The target was the acid stress-induced BolA-like protein IbaG/YrbA from Actinomycetota: MATSEELKQRIETAIPGSSAQVTGDDGHHFEAVVVAPQFEGMSRIAQHRLVYDVFEGELGGRIHALSLQTKAPARTSS

The starting design was a 76-residue minibinder: GPPSPAELAAAEEELLGLLELAKEPHRRGAEAEGERRIDKDRLRIFLSPIVKLYLRENPGISKATVDAKIEQVVNQ

A model of the two together, with the target as the first chain:
Amino acid sequence: MATSEELKQRIETAIPGSSAQVTGDDGHHFEAVVVAPQFEGMSRIAQHRLVYDVFEGELGGRIHALSLQTKAPARTSS
Amino acid sequence: GPPSPAELAAAEEELLGLLELAKEPHRRGAEAEGERRIDKDRLRIFLSPIVKLYLRENPGISKATVDAKIEQVVNQ
């Protein structure tokens, strides 16, 4: 069964240096907030594509839904 | 303040792009389960949480606008 911890670990493994916070108590519908340095300079669409690629083949089946927030690491200019 | 017409148009275009992006992996997952065409109701269910999160982050977009974009993607 899919769990939020499993999805978090898969995102963080597939996207090195990323941080994922995944929720989804029903084991089918998940929300993920993903922060990754790889997202810098990418459109939101490209950022979402990168995360969805981790789960290609499982979306719409084992993972019924996955909604995303994607962000480059926050920078307060120093 | 409320979003400008340009900001609203950009948000609508971005939302359509995100929904269209999500449609492709959903289609591939359904094909892996042996389905030959996308079930529109299953696609609506798949897209609904994406829209919910987007509205939460973009409160200037109306629900009516979002519903129209879902139907546009579902009926393509």

The site on the target spanned a helix from R44 to D53, a glycine-rich loop from E56 to H64, and strands carrying H29 to A32 and A65 to Q69. The binder's first helix lay against the helix and loop, and its second reached the strands. All structures and binding changes here came from computation, and none was measured. Each variant was compared with the best design so far, which I'll call the reference.

## Position 22

A to G at position 22 is worth a look, because it impaired predicted binding. The alanine had rested against target Y52, and with glycine the binder could not be placed reliably. Glycine may have both removed that contact and loosened the helix, and the alanine stayed.

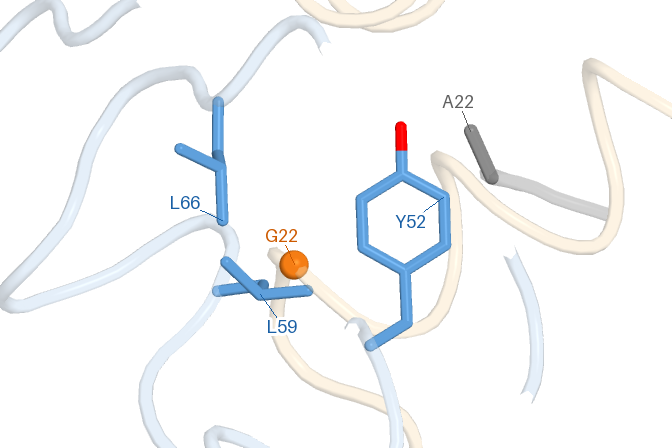
A to G at position 22, overlaid on the earlier pose, with the old side chain gray, the new residue orange, and target Y52, L59 and L66 blue. Only one of the repeated predictions is pictured each time, with dashes for its possible hydrogen bonds; the text goes by what most predictions agree on, which may be fewer bonds.

## Position 25

The predicted effect of P to K at position 25 was a large improvement. Proline had touched target L59. Lysine kept that contact, lay against Y52 and formed salt bridges with D53 and E56. Its hydrocarbon stem and positive tip plausibly suited this partly hydrophobic, partly acidic patch. This variant became the reference.

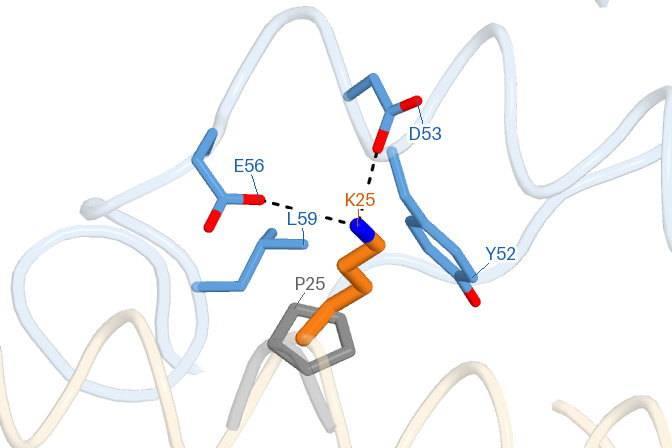
P to K at position 25, with target Y52, D53, E56 and L59.

## Position 49

For modelled binding, P to F at position 49 was highly beneficial. Proline had only grazed target S67, whereas phenylalanine covered H29, F30, A65 and S67. Nearby, binder I50 gained a backbone hydrogen bond to target S67, and binder K52 a salt bridge to target E31. The ring probably helped seat the helix on the strands, and it was carried forward.

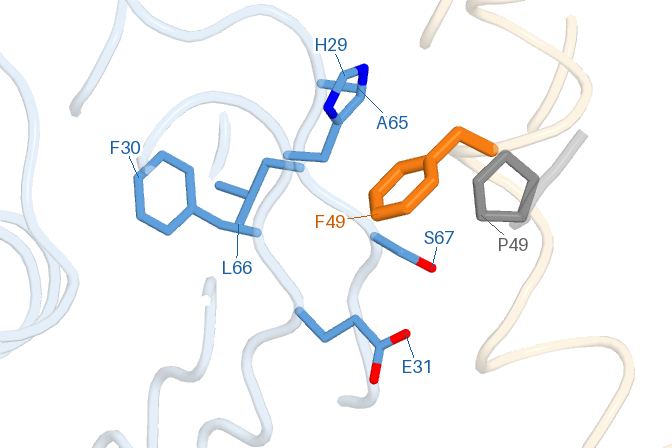
P to F at position 49, with target H29, F30, A65 and S67.

## Positions 21 and 28

Let's talk about L to E at position 21 with R to A at position 28. Together they badly hurt predicted binding and were dropped. The leucine had nestled against target H48, R49 and Y52, and the arginine had paired with target E56. No dependable placement emerged. Burying a charge or losing the salt bridge could each have contributed.

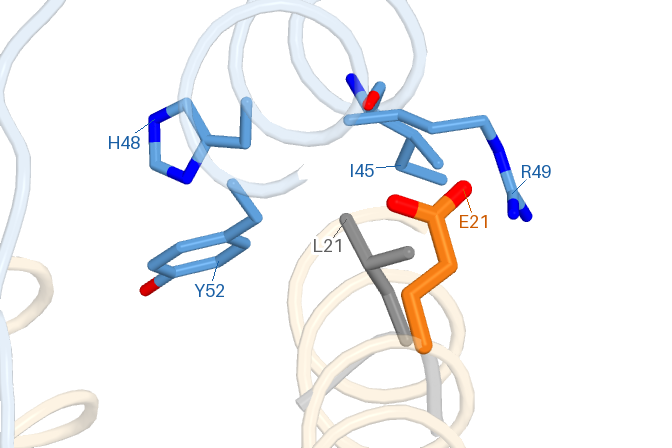
L to E at position 21, overlaid on the earlier pose, with target I45, H48, R49 and Y52.

## Position 21

With L to A at position 21, predicted binding was far weaker than for the reference. Again the binder's placement was uncertain. Simply shortening this side chain was enough to do harm, suggesting that leucine's bulk anchored the binder on the target helix. Leucine stayed.

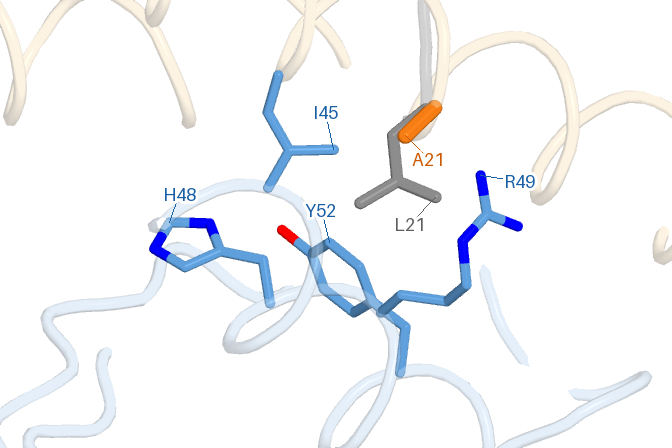
L to A at position 21, overlaid on the earlier pose, with target I45, H48, R49 and Y52.

## Position 50

I to L at position 50 deserves a look, because it impaired computed binding. Leucine kept the backbone hydrogen bond to target S67 but lost isoleucine's contact with L66, and binder F46 lost touch with target G60 and H64. The different branching may have nudged the helix, and the change was discarded.

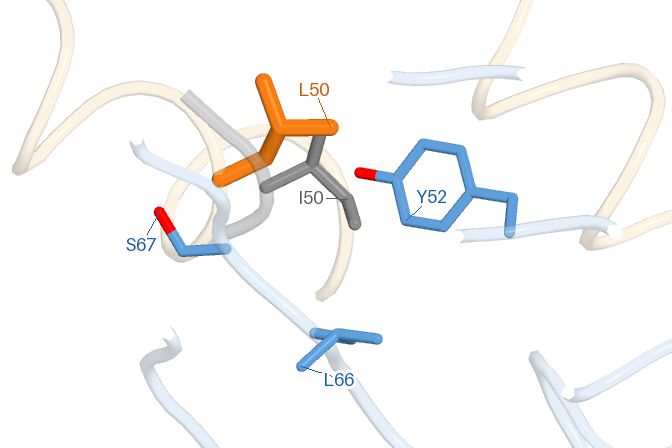
I to L at position 50, with target Y52, L66 and S67.

## Position 57

The predicted effect of E to V at position 57 was neutral. Glutamate had formed a salt bridge with target R44 and a hydrogen bond with Q69, while valine merely brushed Q69. Those polar contacts apparently added little overall, and the reference stood.

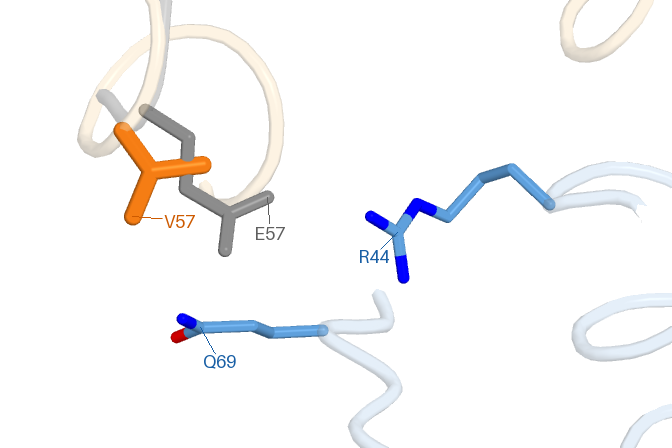
E to V at position 57, with target R44 and Q69.

## Positions 49 and 50

For modelled binding, F to L at position 49 with I to L at position 50 was highly detrimental. Binder L49 reached target H29 and A65 but not F30 or S67, and binder L50 lacked the backbone bond to target S67. The position 50 change alone had cost less, so losing the ring probably added to the damage. Neither was kept.

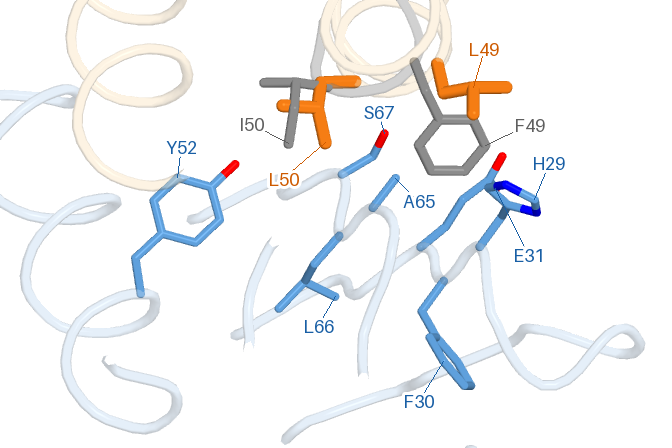
F to L at position 49 and I to L at position 50, with target H29, F30 and A65 to S67.

## Position 14

Let's turn to E to D at position 14. It hurt predicted binding and was dropped. Glutamate had lain against target R44 in a salt bridge, whereas aspartate scarcely reached R44 or I45. With the charge unchanged, length seemed to matter.

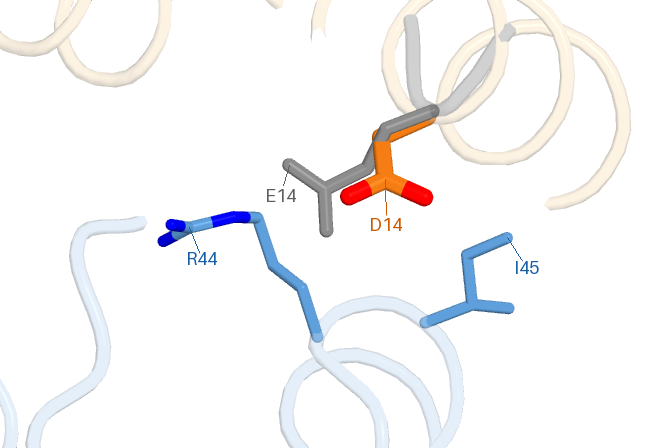
E to D at position 14, with target R44 and I45.

## Alanine at position 50

With I to A at position 50, predicted binding was stronger than for the reference. Alanine gave up contact with target L66 but kept the backbone bond to S67. Meanwhile binder F49 gained contacts with target E31 and L66, plus its own backbone bond to S67. A smaller neighbour may have let the ring settle closer. This became the reference.

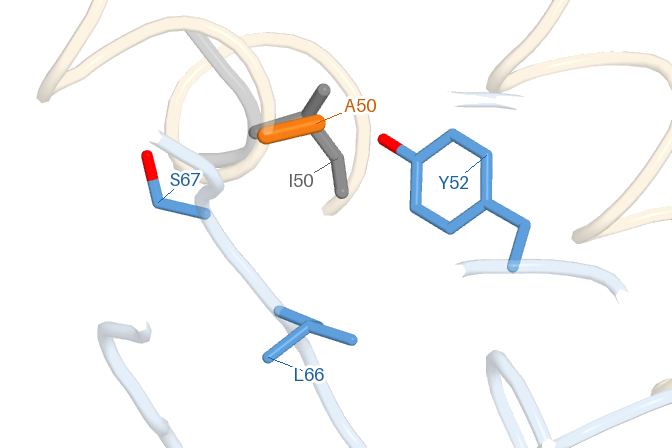
I to A at position 50, with target Y52, L66 and S67.

## Positions 26 and 33

H to F at position 26 with E to R at position 33 is worth a look, because the pair improved computed binding. Both old residues had only skimmed the target loop. Phenylalanine now rested on target G60, while arginine lay against G61 and hydrogen-bonded to the L59 backbone, although binder K25 lost its bridge to target E56. Both changes were kept, and their shares of the gain remained unknown.

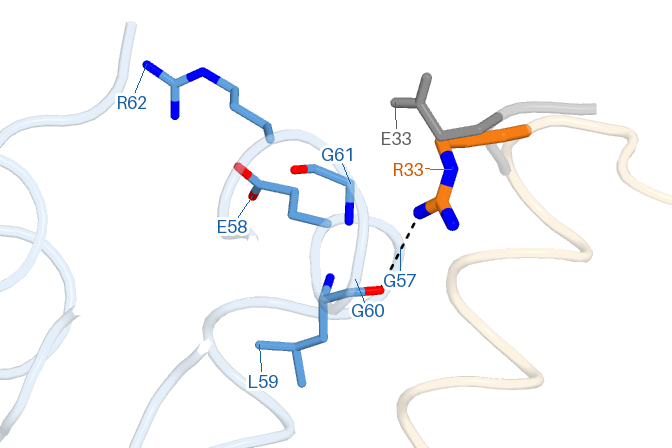
E to R at position 33, with target G57 to R62.

## Position 32

The predicted effect of A to S at position 32 was neutral. Serine made less contact with target G57 than alanine had, while binder R33 gained a hydrogen bond to that glycine's backbone. These shifts may have cancelled, and alanine stayed.

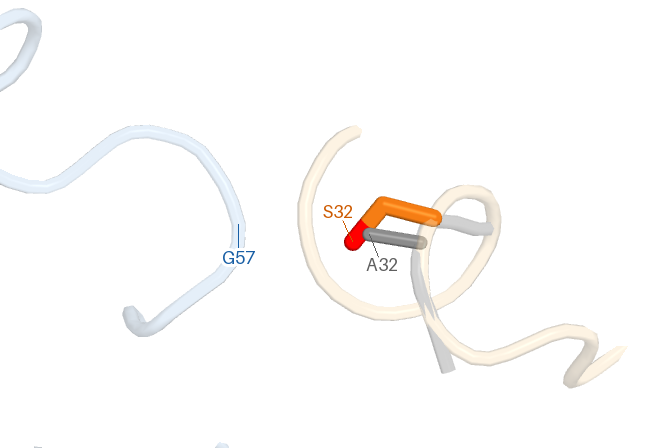
A to S at position 32, with target G57.

## Positions 18 and 25

For modelled binding, L to Y at position 18 with K to L at position 25 was highly detrimental. Tyrosine retained the contacts with target R44, I45 and H48, but binder E14 lost its bridge to target R44. Binder L25 still touched target Y52 and L59 but could not pair with D53. Either loss might have mattered, and neither change was kept.

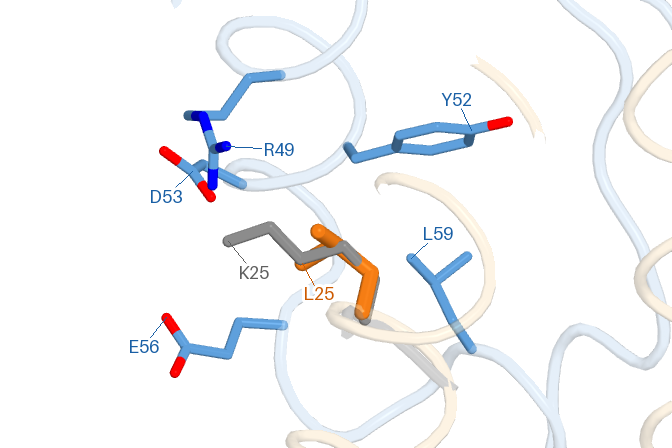
K to L at position 25, with target Y52, D53, E56 and L59.

## Leucine at position 50

Let's talk about A to L at position 50. It sharply reduced predicted binding. Leucine kept the backbone bond to target S67 and added contact with Y52, but the binder lost packing against target E31, E56 and G57. The extra bulk may have wedged the surfaces apart, and alanine stayed.

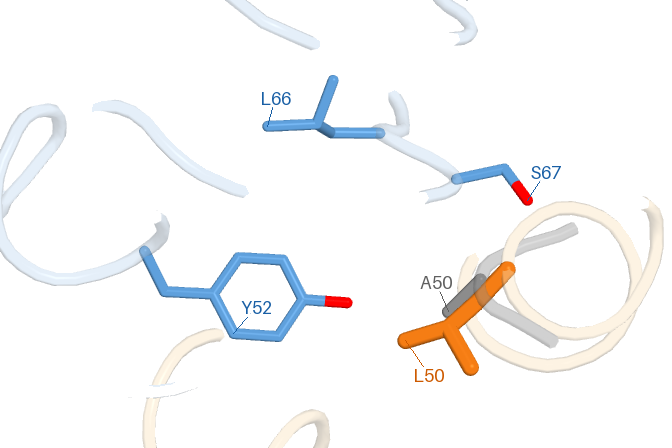
A to L at position 50, with target Y52, L66 and S67.

## Arginine at position 25

With K to R at position 25, predicted binding was about the same as for the reference. Arginine kept lysine's contacts and added a bridge to target E56, while binder E24 lost its bridge to target R49. Either long, positive side chain seemed to serve, despite that positive neighbour on the target. Lysine remained.

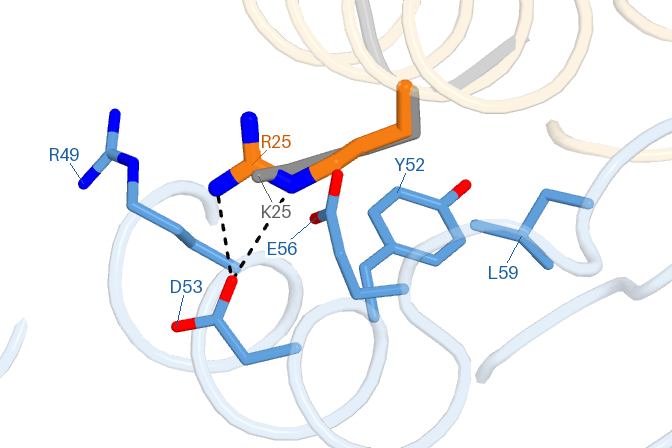
K to R at position 25, with target R49, Y52, D53, E56 and L59.

## Position 42

R to I at position 42 merits a look, because it didn't move computed binding. Arginine had hydrogen-bonded to the backbone of target G60, and isoleucine found no lasting contact. That bond appeared dispensable, and the reference stood.

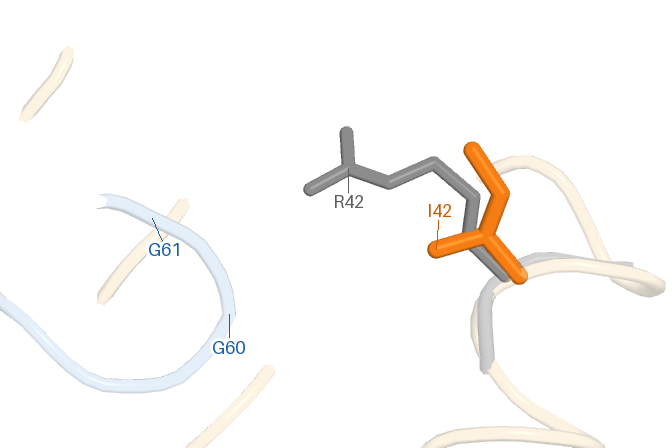
R to I at position 42, with target G60 and G61.

## Alanine at 26 and serine at 33

The predicted effect of F to A at position 26 with R to S at position 33 was a reduction in binding. Alanine lost target G60 and only grazed L59, while serine lost arginine's hold on L59 and G61. The short side chains probably could not reach across to the loop, though their effects were not separated. Neither was kept.

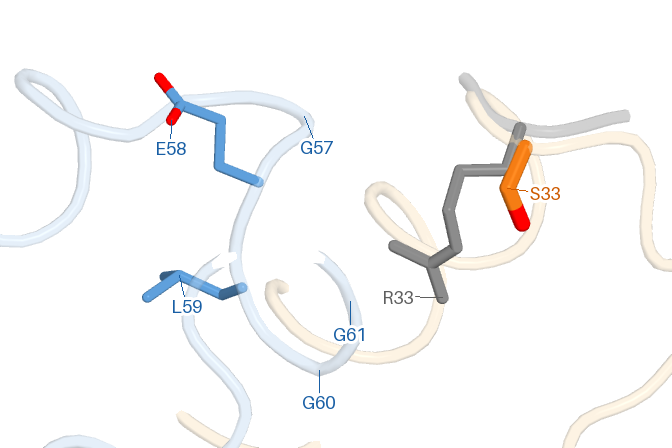
R to S at position 33, with target G57 to G61.

## What the predictions favored

The best design carried K25, F26, R33, F49 and A50, and its predicted binding was far better than at the start, with a confidently modelled interface: GPPSPAELAAAEEELLGLLELAKEKFRRGAEARGERRIDKDRLRIFLSFAVKLYLRENPGISKATVDAKIEQVVNQ

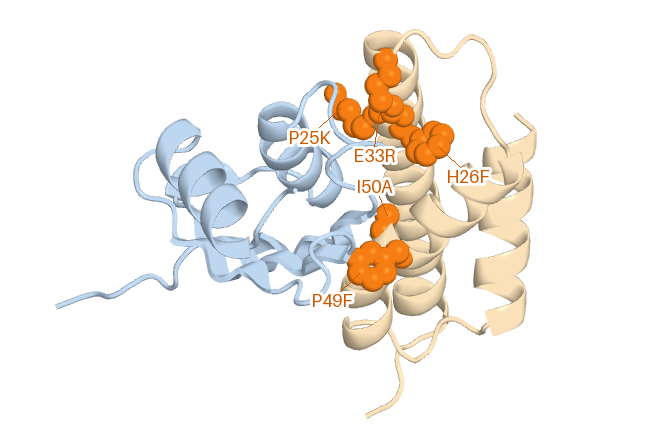
The final complex, with the target pale blue, the binder pale orange, and side chains that differ from the start as orange spheres.

So what did this target want? Against its helix, the predictions favored a bulky hydrophobic leucine at binder position 21 and a glutamate at 14 long enough to reach target R44. They also favored lysine or arginine at 25, lying across target Y52 and L59 and pairing with D53. Against the strands, they favored an aromatic ring at binder position 49 beside a small alanine at 50. Along the loop, they favored binder F26 and R33, tested only as a pair.

Binder positions 32, 42 and 57 tolerated the substitutions tried. The predictions argued against glycine at 22, leucine at 50, smaller side chains at 14, 21 or 49, and tyrosine at 18 combined with leucine at 25.